# Swapping residues in a minibinder against SecB

The surface in play is a largely hydrophobic helical face, bordered by a strand and a loop, on the protein-export chaperone SecB from Shewanella. The binder has 73 residues.

Target sequence: MKIQIVESEVLSLNVSRIPLEQLIEEKDKFKFSFTPEFEESKTKGYYITFSARIPHRNGVVYETEYRSEFKTNDEITEEFKNSKFMFINSPAIAYPFFRAFVANMMLVSGHEPMMLPTVNFVQLFERKGNYHEEELE

Starting binder: MDLDLDDDEDGLEELIAELKEYFEENGISERAFELNEEFLREFFSAGITLEGILKAADSMAKFHKAANEAKNQ

A model of the two together, with the target as the first chain:
Amino acid sequence: MKIQIVESEVLSLNVSRIPLEQLIEEKDKFKFSFTPEFEESKTKGYYITFSARIPHRNGVVYETEYRSEFKTNDEITEEFKNSKFMFINSPAIAYPFFRAFVANMMLVSGHEPMMLPTVNFVQLFERKGNYHEEELE
Amino acid sequence: MDLDLDDDEDGLEELIAELKEYFEENGISERAFELNEEFLREFFSAGITLEGILKAADSMAKFHKAANEAKNQ
């Protein structure tokens, strides 16, 4: 099986102000998750959707869903849907683009870009298996 | 942007130079360019093909152009 990222799409984006007490509580807590997604009509394609809540020191929080489409050279099986392609390879390929999107979004929206940390998806999979919600420093 | 798709450092530098010209022509800040240059170099170091990097750069450039035009309205 060979996979290739095709393109990405912002599914949702919200920027809102938060009270100082909440900002202090959430400071240094970046949370994201990713979910493999499949359509019955798409036998050689799938998605990885990142969902993130990102507090910013300027008193705002960004909430976003960012979807990356992948294509395959063969038909997707149920085994493939639960494979390391979904939990390691695909998110590892898509995540750098998500990092770039977040930084650019912050800059364009009038805030200092935050460089999201890199993620070792192999290590994350070994700790958490097939479902991930990760708090990054 | 319409660039040669050779996957080497010369191709990357050509892409970055084209991005810089695009940002300057459209009045997009040097800070925006510097941020995106850094990401394009990270993509290359991570083994992303220049074709993939070009698509990302084009998307970033169009995003900044649209945002800058809306800001000036």
């Amino acid at each position: 099986m060979k996979i290739q990222i095709v393109e990405s799409e912002v599914l949702s984006l919200n920027v809102s102000r938060i009270p100082l007490e909440q900002l202090i509580e959430e400071k240094d807590k970046f949370k994201f998750s990713f979910t493999p997604e499949f359509e019955e009509s798409k036998t050689k394609g799938y998605y990885i959707t990142f969902s993130a809540r990102i507090p910013h020191r300027n008193g705002v929080v960004y909430e976003t869903e960012y979807r990356s489409e992948f294509k395959t050279n063969d038909e997707i099986t149920e085994e493939f849907k639960n494979s390391k392609f979904m939990f390691i390879n695909s998110p590892a390929i898509a995540y750098p683009f998500f990092r770039a999107f977040v930084a650019n979004m912050m800059l364009v929206s009038g805030h200092e870009p935050m460089m999201l940390p890199t993620v070792n998806f192999v290590q994350l999979f070994e700790r958490k298996g097939n479902y991930h919600e990760e708090e990054l420093e | 942007m319409d660039l040669d798709l050779d996957d080497d450092e010369d191709g990357l530098e050509e892409l970055i130079a084209e991005l810089k010209e695009y940002f300057e022509e459209n009045g997009i800040s040097e800070r925006a360019f510097e941020l995106n240059e850094e990401f394009l170099r990270e993509f290359f170091s991570a083994g992303i093909t220049l074709e993939g990097i070009l698509k990302a750069a084009d998307s970033m450039a169009k995003f900044h152009k649209a945002a800058n035009e809306a800001k000036n309205q």

Every structure and binding outcome here is computed, not measured. Each candidate is built from, and compared with, the best design so far, called the reference. Swaps always name binder residues, and their contact partners belong to the target.

## N36E and I48T

Q: N36 hydrogen-bonds to target N104, and loop residue I48 rests on F97. What do N36E and I48T do?

A: The pair is predicted to be strongly deleterious and is dropped. No reliable pose emerges. Added charge or lost hydrophobic cover could be responsible.

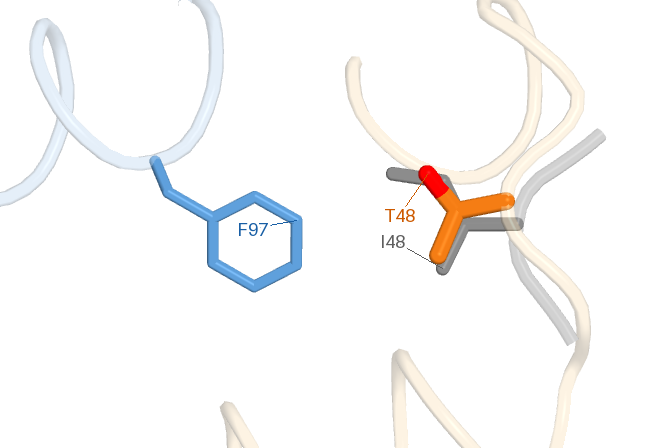
I48T beside target F97, with the old side chain gray, the new one orange and the target's residues blue. Dashes in these pictures mark polar contacts in a single prediction; the description keeps to bonds found in a majority of the models.

## N36R and F39Y

Q: Near N36 and its bond to target N104, F39 covers R99, A100, A103 and M115. How do N36R and F39Y fare?

A: The prediction is strongly deleterious, so neither is kept. The binder cannot be placed with confidence. Both side chains grow and may crowd the target helix.

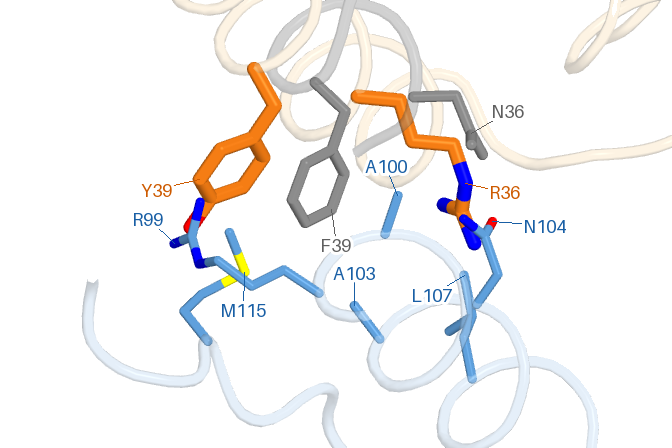
F39Y and N36R laid onto the earlier pose, with target R99, A100, A103, N104, L107 and M115.

## G52N and S59Q

Q: In binder helix 3, G52 grazes target F97 and S59 has no lasting partner. What follows from G52N and S59Q?

A: They are predicted to be strongly beneficial and form the new reference. N52 only brushes I5 and F97, but Q59 hydrogen-bonds to Y66 and the S8 backbone, and binder F63 gains F101. Glutamine's longer reach plausibly helps, though neither swap is tested alone.

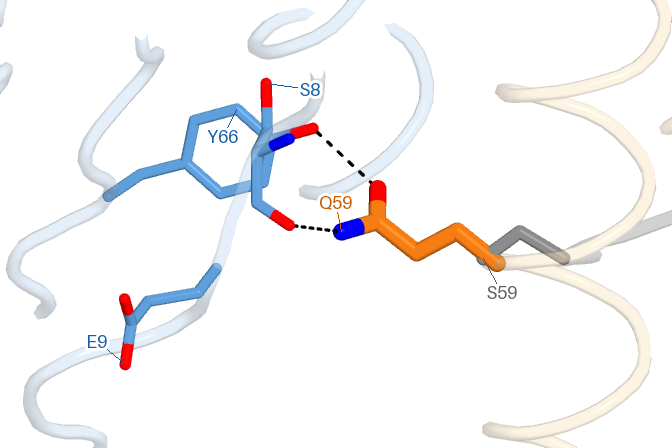
S59Q with target S8, E9 and Y66.

## F43M and A67V

Q: F43 lies against target P96 and F97, and A67 against V108. What about F43M and A67V?

A: This candidate is predicted to be deleterious and is set aside. M43 keeps only P96, and V67 hardly meets V108. Binder E51 gains a bond to Q4, but the Q59–S8, F63–F101 and H64–V108 contacts disappear. Valine's branching may unseat helix 3.

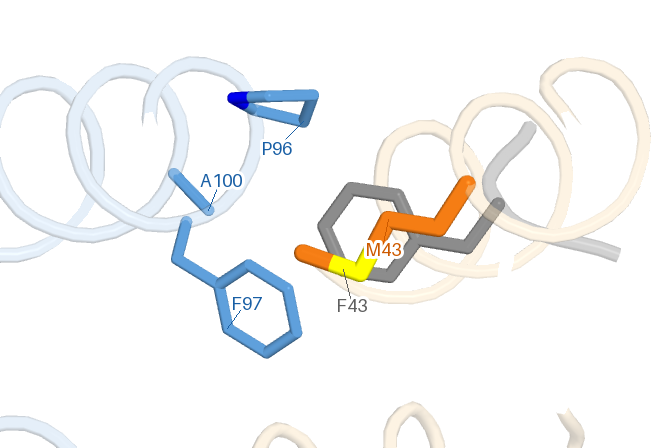
F43M with target P96, F97 and A100.

## H64N and A67V

Q: H64 bonds to target N104 and, like A67, touches V108. What happens with H64N and A67V?

A: A strongly deleterious prediction leaves the reference in place. No trustworthy pose is found. Asparagine may not reach as histidine does, and valine is again a suspect.

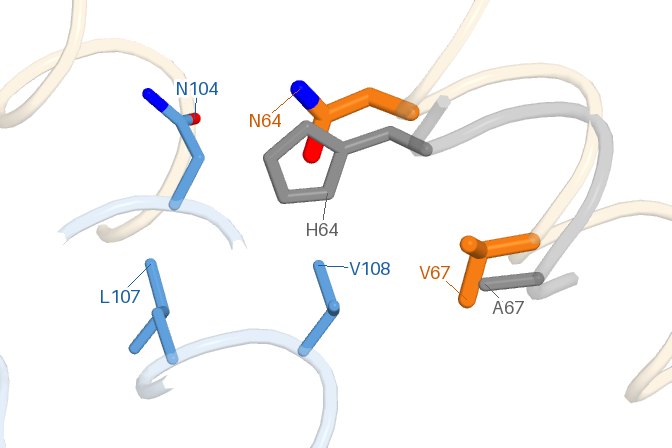
H64N and A67V with target N104, L107 and V108.

## R31Y and A32L

Q: In binder helix 2, R31 touches target L107 and forms a salt bridge with E112, while A32 skims L107. How do R31Y and A32L compare?

A: Both are discarded, as the pair is predicted to be strongly deleterious. The pose is uncertain, but lost charge pairing or added bulk could be the cause.

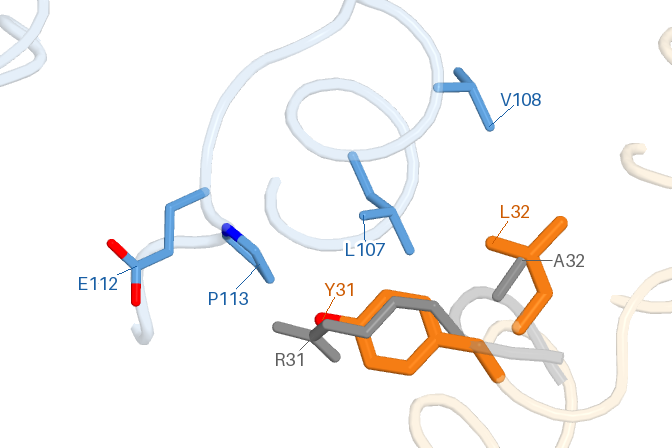
R31Y and A32L with target L107, V108, E112 and P113.

## K55L and A56L

Q: K55 bonds to the backbone of target V6, and A56 touches F97. What comes of K55L and A56L?

A: The swaps are predicted to be beneficial and join the reference. L55 meets I5, V6 and F97, while L56 covers F97 and A100. Binder Q59 gains F97 and M60 gains F101. Burying this nonpolar patch seems to outweigh losing the Q59–S8 backbone bond and the contacts of binder F43 and I48 with F97.

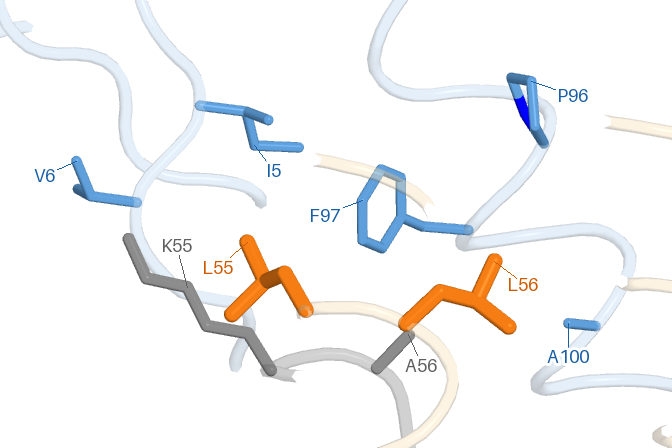
K55L and A56L with target I5, V6, P96, F97 and A100.

## R31L and F63K

Q: R31 contacts target L107 and E112, and F63 lies across N104, M105 and V108. What is the effect of R31L and F63K?

A: It is predicted to be strongly deleterious, and the reference stands. No dependable pose results. Leucine cannot form a salt bridge, and lysine probably suits the mostly nonpolar site poorly.

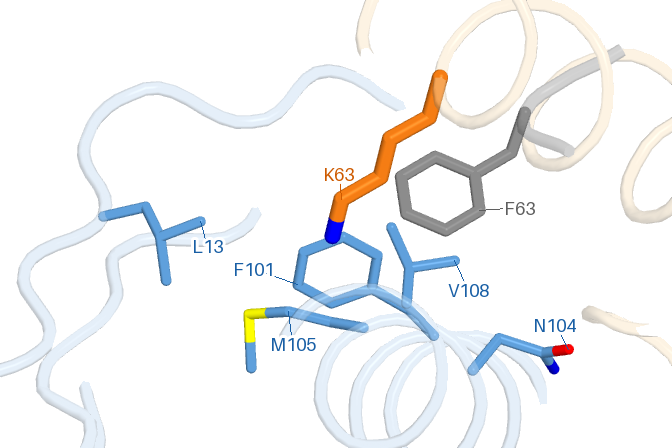
F63K laid onto the earlier pose, with target L13, F101, N104, M105 and V108.

## F23Y and L50M

Q: Neither F23 in binder helix 1 nor L50 in helix 3 consistently touches the target. What do F23Y and L50M do?

A: They are predicted to be neutral and are not adopted. The new residues also stay off the interface, which likely explains the result.

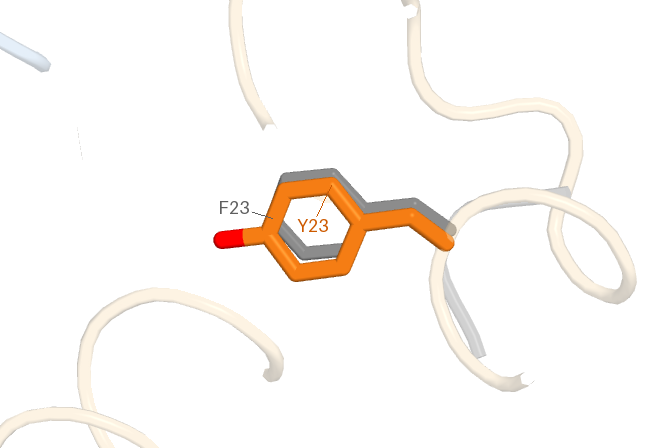
F23Y, with no target residue near enough to draw.

## L35Y and L55I

Q: L35 sits against target A103, N104 and P113, and L55 against I5, V6 and F97. How do L35Y and L55I fare?

A: Predicted to be strongly deleterious, they are left behind. The binder finds no convincing placement. Tyrosine may be too large, or isoleucine's branching may fit poorly.

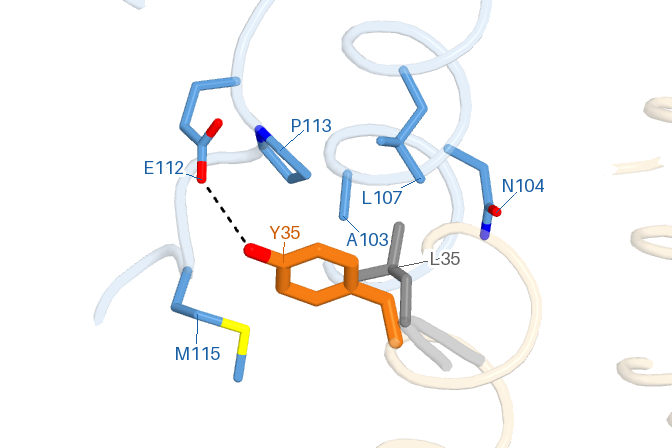
L35Y with target A103, N104, L107, E112, P113 and M115.

## R31M and H64S

Q: R31 engages target L107 and E112, and H64 bonds to N104. What about R31M and H64S?

A: The candidate is predicted to be strongly deleterious and is rejected. M31 keeps L107 without the salt bridge, S64 scarcely reaches N104, and binder M60 loses F101. Losing polar contacts at both ends probably loosens the fit.

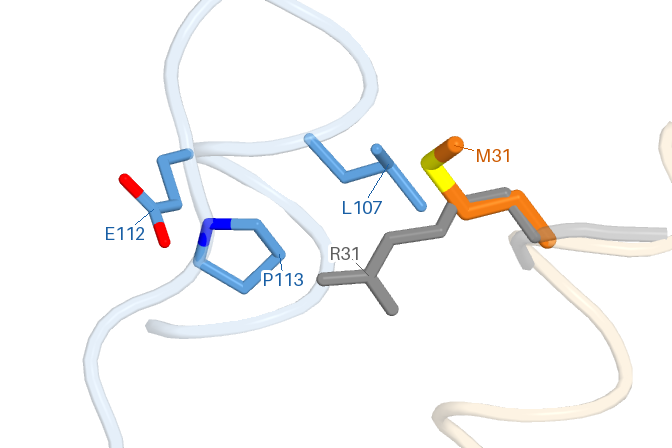
R31M with target L107, E112 and P113.

## L35F and F39Y

Q: L35 touches target A103, N104 and P113, while F39 touches R99, A100, A103 and M115. What follows from L35F and F39Y?

A: The reference stays, since the pair is predicted to be strongly deleterious. F35 trades N104 for L107 and M115, and Y39 bonds to the P96 backbone but leaves A103. The E42–R99 salt bridge and I48–P96 contact vanish, suggesting that the added bulk displaces neighbours.

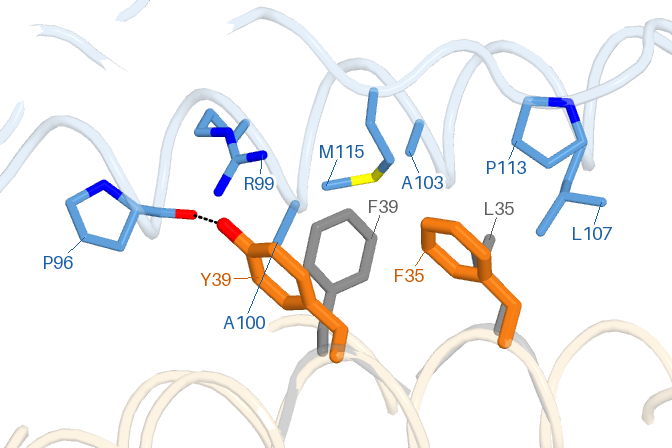
L35F and F39Y with target P96, R99, A100, A103, L107, P113 and M115.

## N36Q and E42R

Q: N36 bonds to target N104, and E42 forms a salt bridge with R99. What happens with N36Q and E42R?

A: The predicted effect is strongly deleterious, and neither carries forward. Q36 retains the bond, while R42 lies against M115. A positive charge replacing the partner of R99 is the likelier cause, though the swaps are not separated.

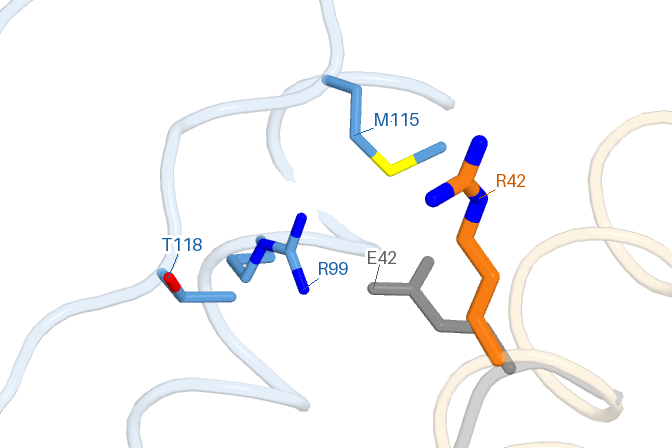
E42R with target R99, M115 and T118.

## N52D and L56A

Q: N52 now rests on target F97, and L56 on F97 and A100. How do N52D and L56A compare?

A: They are predicted to be strongly deleterious and are dropped. The binder shifts, D52 only grazes I5 and F97, and A56 loses A100. Both a charge and reduced cover plausibly disfavor this hydrophobic patch.

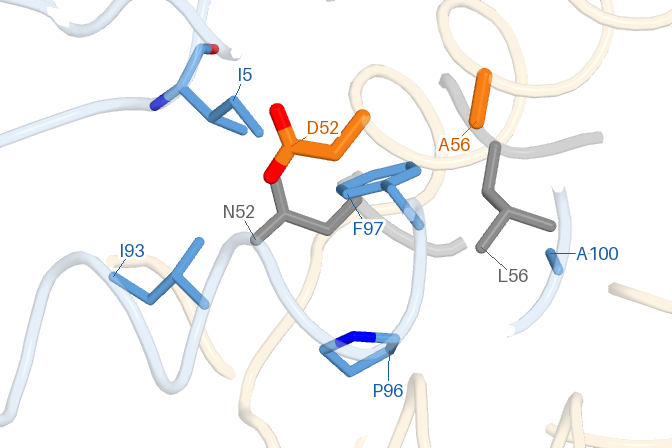
L56A and N52D with target I5, I93, P96, F97 and A100.

## F39I and I53L

Q: F39 spans target R99, A100, A103 and M115, while I53 has no regular partner. What comes of F39I and I53L?

A: This candidate is predicted to be beneficial and becomes the reference. I39 keeps A100 and M115, and L53 stays off the target. Binder F43 gains R99 and M115, and Q59 bonds to S8. The smaller residue at 39 may let its neighbours settle, although L53 could contribute indirectly.

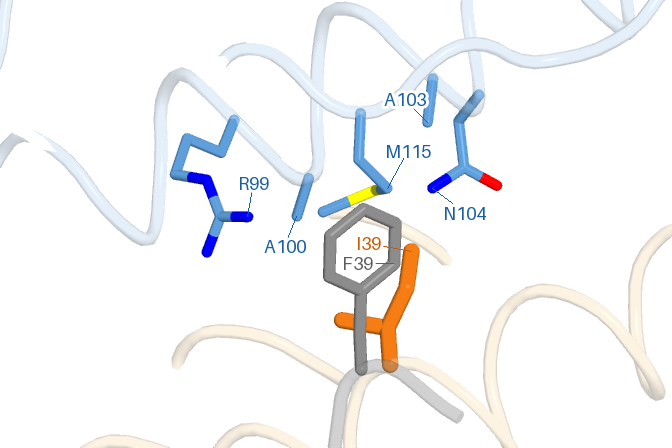
F39I with target R99, A100, A103, N104 and M115.

## A32S and M60F

Q: A32 lightly touches target L107, and M60 lies against A100, F101 and N104. What do A32S and M60F do?

A: The pair is predicted to be deleterious and is not kept. Both positions retain their partners, but binder Q59 loses S8 and F97, and F63 loses F101. A rigid ring may crowd them where flexible methionine does not.

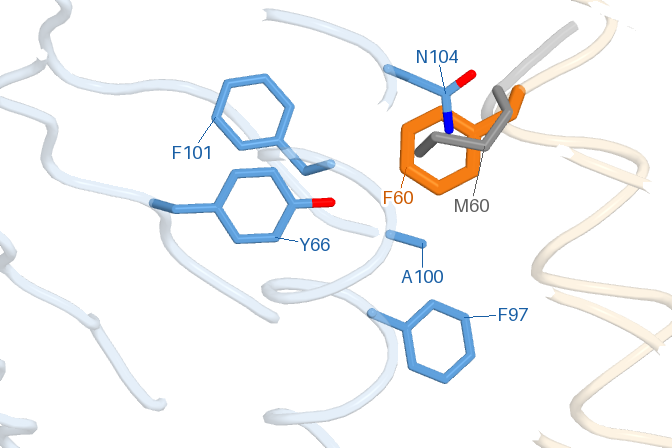
M60F with target Y66, F97, A100, F101 and N104.

## The resulting design

The overall best carries F39I, G52N, I53L, K55L, A56L and S59Q. It is predicted to be far better than the start, with a confidently modelled interface.

Final binder: MDLDLDDDEDGLEELIAELKEYFEENGISERAFELNEEILREFFSAGITLENLLLLADQMAKFHKAANEAKNQ

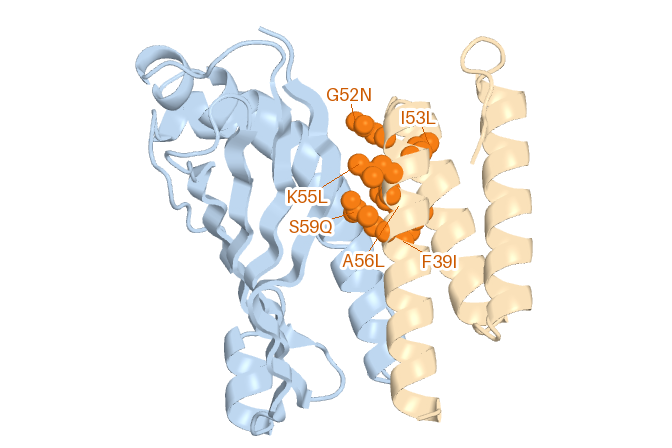
The final complex, with the target pale blue, the binder pale orange and side chains that differ from the start as orange spheres.

## What this target wants

Swaps came in pairs, so single-position preferences are inferences. The predictions favor a hydrophobic centre: binder L55 and L56 around target F97, flexible M60 and aromatic F63 over F101, and F43 against P96, R99 and M115. Medium aliphatic residues suit binder positions 35 and 39, and small alanine suits 67.

Around that centre, they favor well-matched polar partners: binder Q59 for target S8 and Y66, N36 and H64 for N104, and acidic E42 for R99. Binder R31 also seems worth keeping, although the final model shows it touching L107 without the E112 salt bridge.

The predictions argue against extra bulk at binder positions 35, 39, 60 and 67, new charges at 36, 52 and 63, a positive charge at 42, and smaller side chains at 56 and 64.